Mutations in a minibinder against a Caulobacter SH3 domain-containing protein

The target was an SH3 domain-containing protein from Caulobacter. Its binding site ran across several strands and the adjoining loops, combining exposed backbone with hydrophobic and charged side chains.

Target sequence: MPVKCKHRSLCGLALGGLAAATLLAAGPALAQPPATTPSGLPVPRYVVLKYGEVNARQGPDEQHRLLWIYKAKGLPVQVVAETREWRRICDPEGGLAWVHKRTTDGRRTAMRVQDSPLPLRASPKPESRISAYLAGRSIANLDKCEKGWCRLKADGASGWAPEDEIWGAKETPQCPEGR

The 94-residue starting minibinder: QKYIVILNFAPDKAVPVLDDDGDDEAPRARARRQQERLARPQAIVASDDDDDVDDVEDVVVVGAPDYKSDPALRIAYLAQLKLVKRRLVEERRR

In silico complex, binder last:
Amino acid sequence: MPVKCKHRSLCGLALGGLAAATLLAAGPALAQPPATTPSGLPVPRYVVLKYGEVNARQGPDEQHRLLWIYKAKGLPVQVVAETREWRRICDPEGGLAWVHKRTTDGRRTAMRVQDSPLPLRASPKPESRISAYLAGRSIANLDKCEKGWCRLKADGASGWAPEDEIWGAKETPQCPEGR
Amino acid sequence: QKYIVILNFAPDKAVPVLDDDGDDEAPRARARRQQERLARPQAIVASDDDDDVDDVEDVVVVGAPDYKSDPALRIAYLAQLKLVKRRLVEERRR
């Protein structure tokens, strides 16, 4: 039976398993993780507001209604959604609004939301000596957190406080409808 | 003994004033109520004796914002400083 391939150009199949295997299969081992967000960064995440005046809008462009203006430079906020140019943020009072990405910065801060001062401890223990106080309604740099304690810093002062006593450290979504 | 206080007060977000008709008192009344709201959380239970709390030599403040150009920020800053000083006086009396 002379089953001569009528599509003899198809017999290029024997193109050396070399060509078929190497050209495509070999390359897939080099994939880097795909970005799942427009920025390539996780959502939710904490950022700070760069400026002492940041417009907060109902939606992700400048045509959307201005809801309020943030006045606290360095305010910690949690990004809960984003587009390429805009960030939907949750603020320490539970407010949700859109701000432009250029008004945000990836450094970390935390805020004492309550009016009462917060003792900062020399080590992450409740009996440790107080090294400083964080005043009520005040912002400090967030250095690191471990085992339910966070180290706060400003201008050479530092100390540890429970994560639950500050806003800007707990990684879970902080606004009720943050997706 | 000197006490170190991080006092970088975060001002509240501001609601923009809506463009109502030119003749209406609602914007002024609303601005006054907004001022009252801002002042309420800063109310300090004041005793009439400021002398005992006015010991700035014992407190070193770090991280303070530039409050001199903003009177409302200065009021909030001084109110928070008084709360810290009262806490420190109470801790001394242990």

Each candidate was built on the best design so far, called the reference, and compared with it. All structures and outcomes here were computed from models of the interface, and none was measured.

1. Due to I6L, the predicted interaction was severely undermined. In the binder's first strand, Ile6 had made backbone hydrogen bonds to target Tyr133 and Ala135 while resting against Leu134, Ala154 and Ala157. Leucine kept all but the Ala157 contact, and the binder's third helix lost some contacts too. So large a penalty suggested sensitivity to side-chain shape, and the starting design remained the reference.

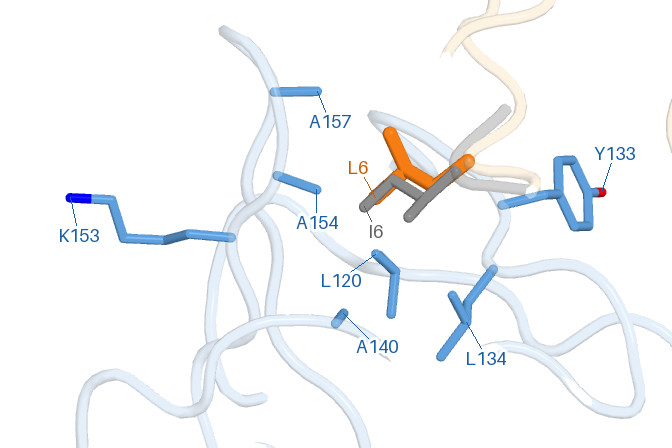
I6L, with the old side chain gray, the new one orange and target residues blue, including Leu134, Ala154 and Ala157. Throughout, dashed lines are the polar contacts of just the one model drawn; some don't hold up in repeat predictions, and the text doesn't count them.

2. The next candidate carried F9L and K13F, and its predicted affinity improved. Binder Lys13 had formed salt bridges with target Asp91 and Glu93. Phenylalanine exchanged these for broad packing against target Tyr70, Leu75, Asp91, Pro92, Glu93 and Met111, and its backbone bonded to Lys71. Binder Leu9 lay against target Arg137, as Phe9 had. Neither mutation could be credited alone, and both entered the reference.

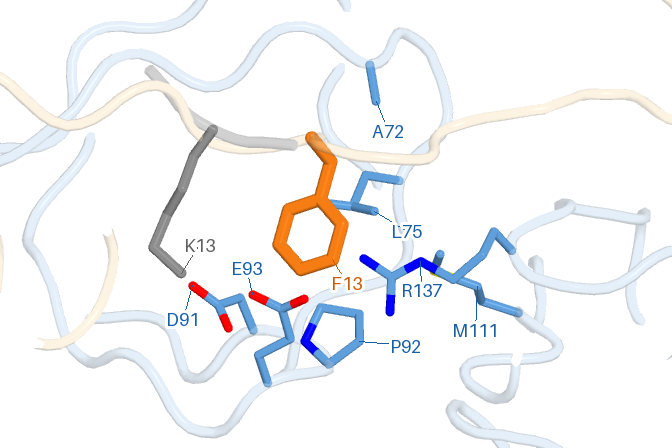
K13F among target Leu75, Asp91, Pro92, Glu93 and Met111.

3. With V17L and R30M in place, the modelled binder appeared to match the reference. In a binder loop, Leu17 reproduced valine's contacts with target Leu66 through Ile69. In the first helix, Met30 stayed against target Trp68 but lacked arginine's salt bridges to Asp91 and Glu93, suggesting that those were dispensable here. Neither mutation was kept.

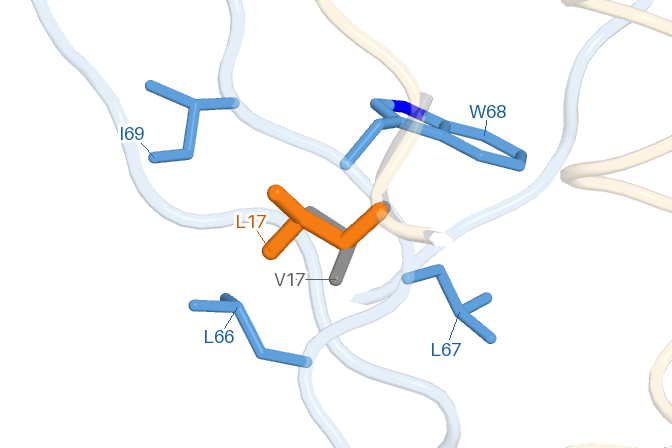
V17L beside target Leu66, Leu67, Trp68 and Ile69.

4. Per the model, binding after F13D and R87A moved neither up nor down. Binder Asp13 kept the backbone bond to target Lys71 and the contact with Leu75, but shed the ring's other packing and brought negative charge near Glu93. In the third helix, binder Ala87 only grazed target Pro117 and Tyr133, where arginine had rested. The contacts did not readily explain this tolerance, and the reference stood.

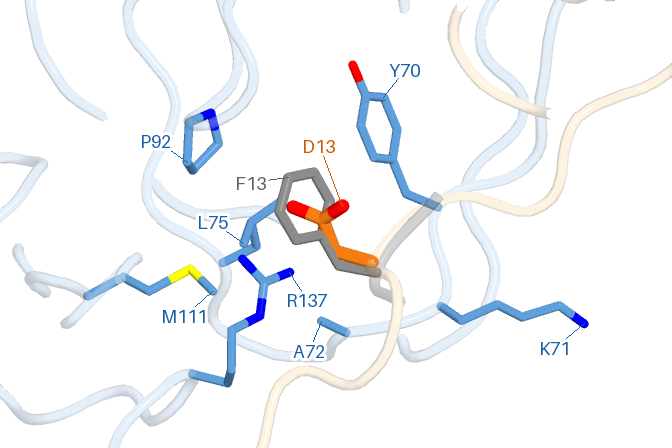
F13D near target Tyr70, Lys71, Leu75 and Met111.

5. Predicted binding stayed put with P27W. Pro27, in the binder's first helix, had touched target Leu67. Tryptophan did so too and added a hydrogen bond to that residue's backbone, but binder Ala26 lost contact with target Trp68. Gain and loss may have cancelled, and the mutation was set aside.

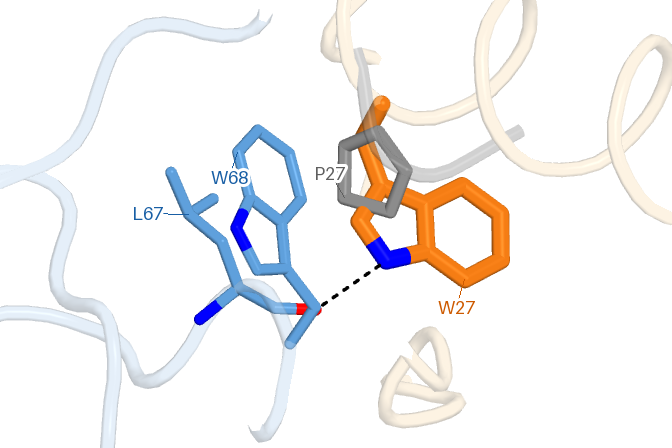
P27W next to target Leu67 and Trp68.

6. F13R left the computed interaction undisturbed. Binder Arg13 lay along target Trp68 and Tyr70 and formed a salt bridge with Asp91, much like the original lysine. Charge pairing could apparently stand in for aromatic packing in this loop, a further reason not to assign the gain in candidate 2 to phenylalanine alone. The reference kept Phe13.

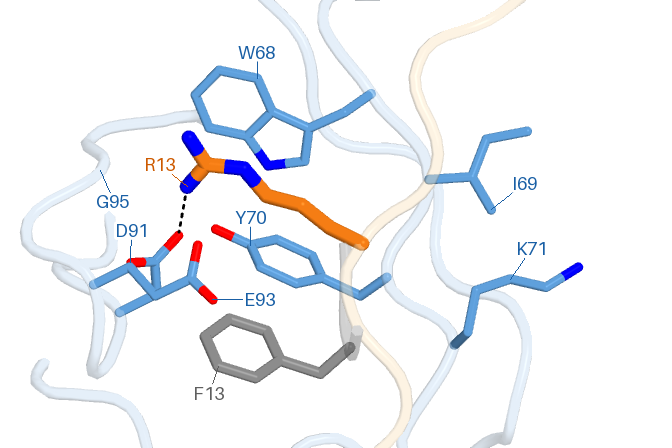
F13R with target Trp68, Tyr70, Asp91 and Glu93.

7. L7M and Q80A came together, and predicted affinity was maintained. Binder Met7 met target Ala135 just as leucine had. In the binder's third helix, Gln80 had hydrogen-bonded to the backbone of target Asp115 and Gly136, whereas alanine made no lasting contact. Such bonds may yield little when water can replace them. Neither mutation was carried forward.

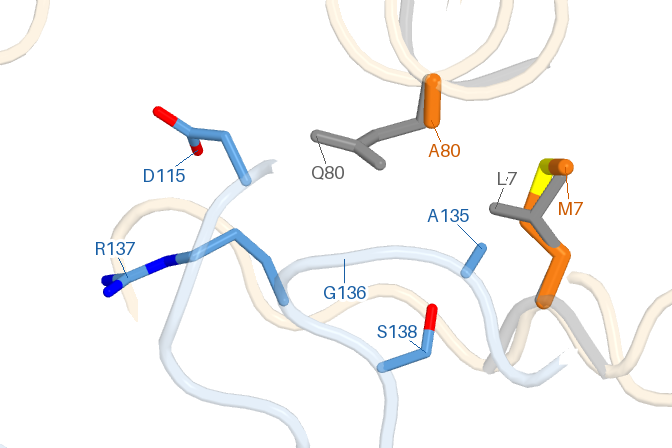
Q80A and L7M near target Asp115, Ala135 and Gly136.

8. With N8P and Q42A in place, the binder was predicted to underperform the reference, and both were dropped. Binder Pro8 preserved asparagine's backbone bond to target Ile139 but no longer packed against it. Binder Gln42, in the first helix, had only brushed target Asp115, and alanine lost even that. Proline may have strained the loop after the first strand, though the two effects were not separated.

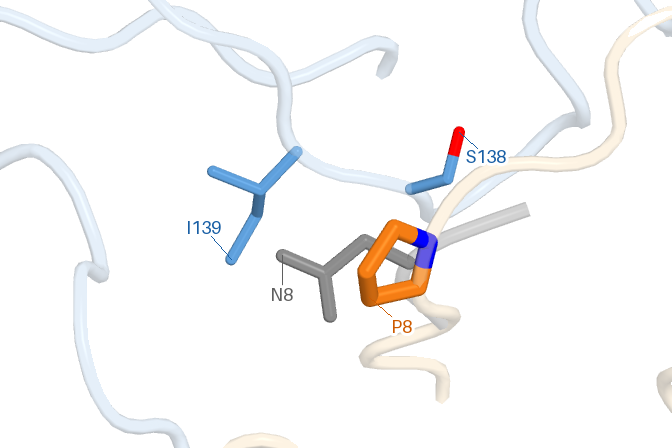
N8P beside target Ser138 and Ile139.

9. Per the model, binding after I6K and E91D moved downward. Binder Lys6 kept the strand's backbone bonds and reached target Asp155 for a salt bridge, but gave up isoleucine's contacts with Ala140 and Ala157. In the third helix, binder Asp91 engaged target Ile130 and Tyr133 more closely than glutamate had. A charged chain on a hydrophobic patch seemed the likelier liability, and neither mutation was retained.

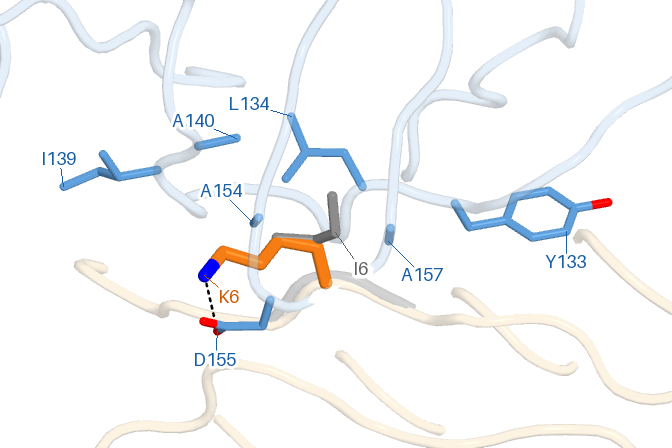
I6K among target Leu134, Ala140, Asp155 and Ala157.

10. With I6A and L83M, expected binding went down. Binder Ala6 held its backbone bonds and still touched target Leu134, but fell short of Ala140, Ala154 and Ala157. In the third helix, binder Met83 settled against target Pro117, which leucine had only skimmed. Although the mutations were paired, the result fitted a patch that suited isoleucine's β-branched shape better than leucine, lysine or alanine. The reference was unchanged.

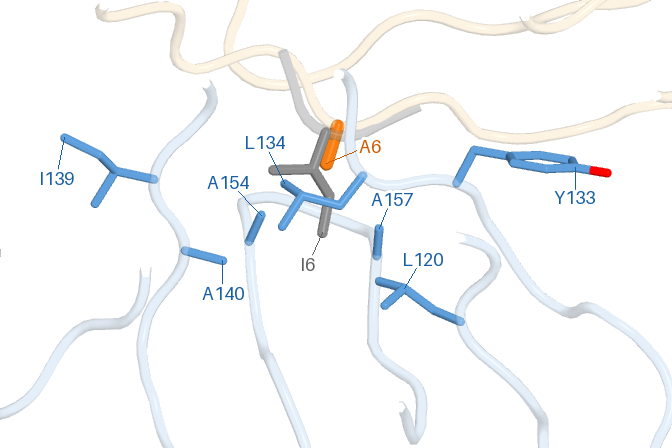
I6A facing target Leu134, Ala140, Ala154 and Ala157.

11. Due to P27V, the predicted interaction was reinforced. Binder Val27 kept proline's contact with target Leu67 and extended it to Trp68. Relieving the helix of a proline was unlikely to be the whole explanation, since tryptophan had done that without benefit. More probably, a compact hydrophobic group could nestle against both target residues. Val27 joined the reference.

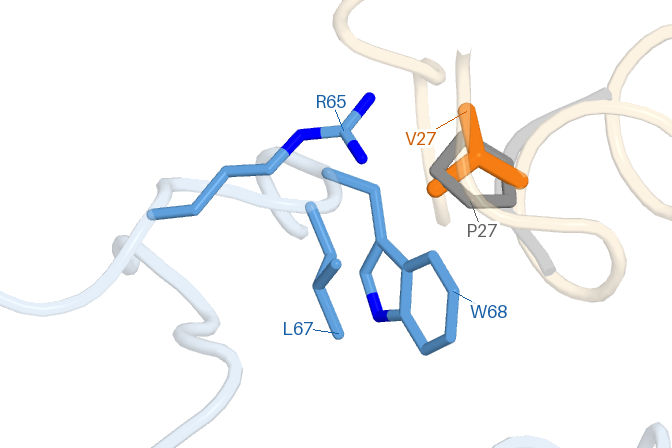
P27V with target Arg65, Leu67 and Trp68.

12. F13W followed, and modelled affinity was maintained. Binder Trp13 covered the same target residues as phenylalanine, including Tyr70, Leu75 and Met111, and preserved the backbone bond to Lys71. The site seemed to have room for the larger ring without rewarding it, so Phe13 stayed.

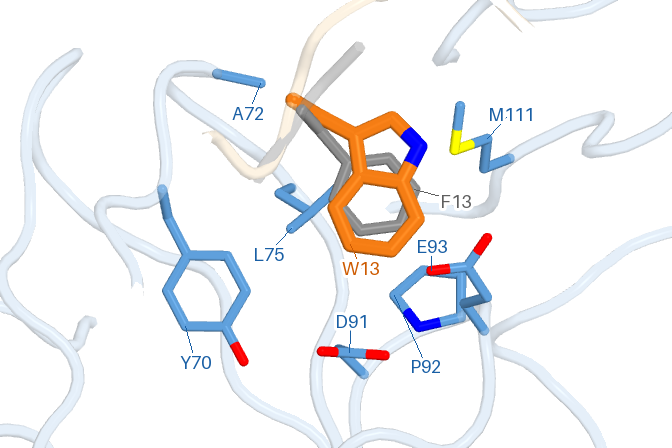
F13W among target Tyr70, Leu75, Pro92 and Met111.

13. Carrying L9Y and D19Y, the binder appeared in the model to underperform the reference. Binder Tyr9 lay against target Arg137, as leucine had. In another binder loop, Asp19 had scarcely reached target Arg65, while tyrosine packed against Arg65 and Cys5 and bonded to the Leu66 backbone. A salt bridge to target Arg65 also shifted from binder Asp23 to Asp21. These contacts gave no clear cause for the decline, and both mutations were discarded.

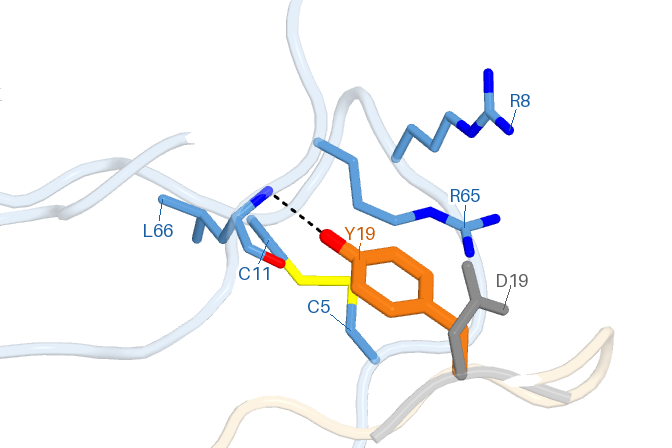
D19Y near target Cys5, Arg65 and Leu66.

14. After R30H, computed binding moved downward relative to the reference. Binder His30 still met target Trp68 and also touched Gly95, but offered a hydrogen bond to Asp91 in place of the salt bridges to Asp91 and Glu93. Lost charge alone was a weak explanation, given that methionine had been tolerated in candidate 3. Perhaps a short, rigid ring fitted less well than a flexible chain, as binder Asp23 and Asp24 also lost their polar contacts. The reference kept Arg30.

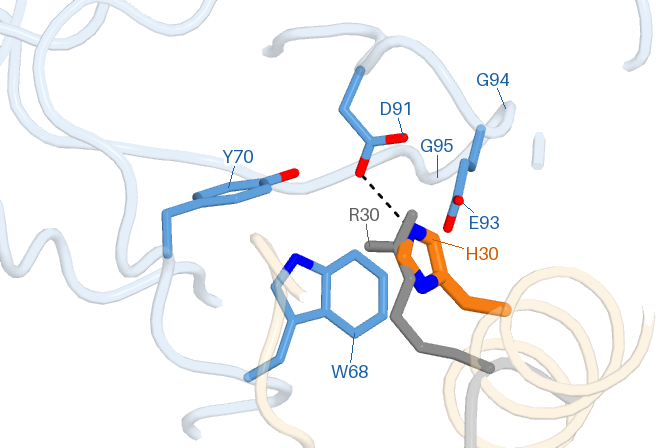
R30H beside target Trp68, Asp91, Glu93 and Gly95.

15. Predicted binding went up with P41Y. Pro41, in the binder's first helix, had made no stable contact with the target. Tyrosine reached target Asp115, both packing against it and forming a hydrogen bond. This added contact may have contributed, as may the removal of a proline from the helix. Tyr41 became part of the reference.

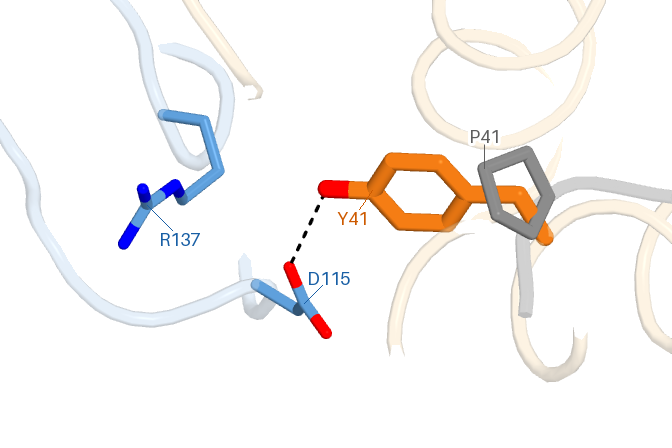
P41Y with target Asp115 and Arg137.

16. Y41R left the modelled interaction undisturbed. Binder Arg41 lost tyrosine's contacts with target Asp115 and sat near the like charge of Arg137. That this cost nothing evident suggested that the preceding gain owed more to replacing proline than to tyrosine's particular contacts. The reference retained Tyr41.

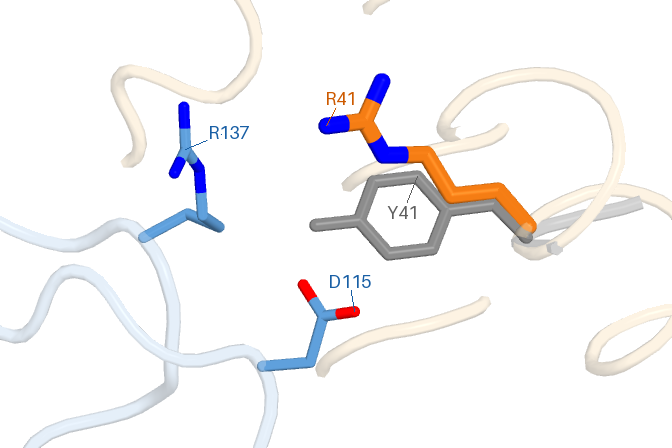
Y41R near target Asp115 and Arg137.

17. With V15L, predicted affinity for the target was maintained. In the binder's second strand, valine and leucine each made a backbone hydrogen bond to target Ile69 and leaned on Lys71. The extra carbon found no new partner, consistent with a position working largely through its backbone, and valine stayed.

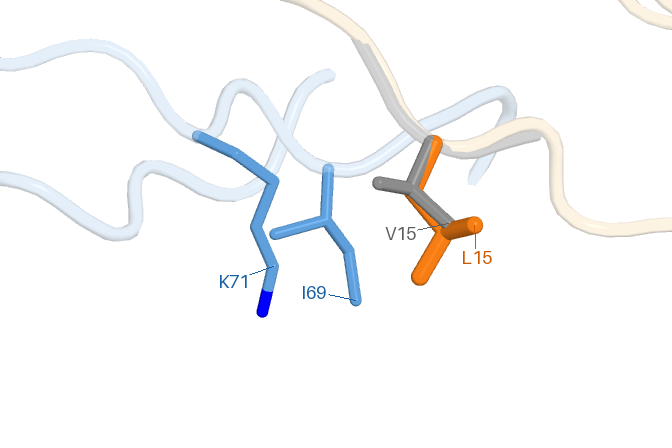
V15L alongside target Ile69 and Lys71.

18. With V84S in place, the binder was predicted to match the reference. Val84, in the binder's third helix, had rested on target Pro117, whereas the smaller, polar serine made only glancing contact with Pro117 and Ala135. That packing apparently contributed little, and the mutation was not adopted.

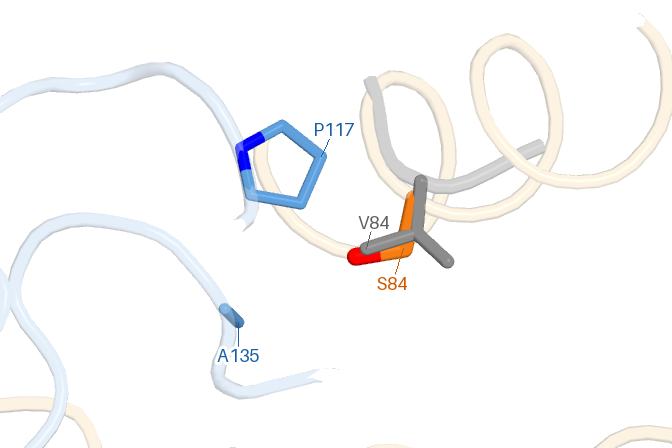
V84S near target Pro117 and Ala135.

The best design overall was candidate 15, which carried F9L, K13F, P27V and P41Y. Its predicted binding was far better than that of the starting design, and its interface was modelled with confidence.

Its sequence: QKYIVILNLAPDFAVPVLDDDGDDEAVRARARRQQERLARYQAIVASDDDDDVDDVEDVVVVGAPDYKSDPALRIAYLAQLKLVKRRLVEERRR

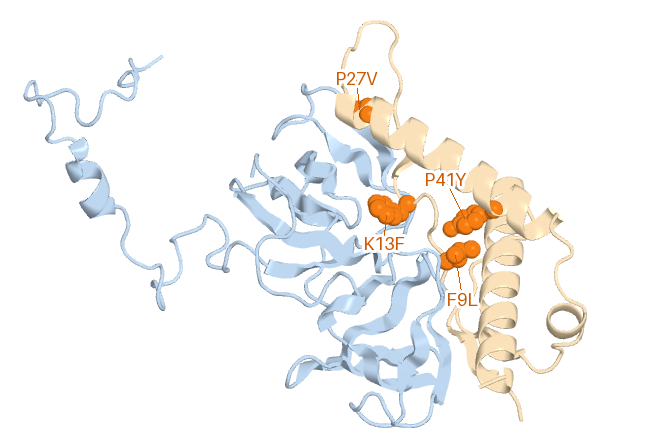
The whole final complex, with the target pale blue, the binder pale orange and the side chains that differ from the start as orange spheres.

The predictions favored a binder anchored by backbone hydrogen bonds along two stretches: binder residues 4 to 11 against target Tyr133 to Ile139, and binder residues 13 to 17 against target Leu67 to Lys71. The clearest side-chain preference was for isoleucine at binder position 6, over target Leu134 and the nearby alanines. In the binder's first helix, they favored a compact valine at 27 against target Leu67 and Trp68, a long, flexible residue at 30, and tyrosine or arginine rather than proline at 41. Binder Leu9 and Phe13 were favored as a pair, although position 13 accepted aromatic and charged residues alike, and positions 80, 84 and 87 tolerated smaller side chains. The predictions argued against leucine at 6 and histidine at 30 and, less certainly because the mutations came in pairs, against lysine or alanine at 6, proline at 8, and tyrosines at 9 and 19 together.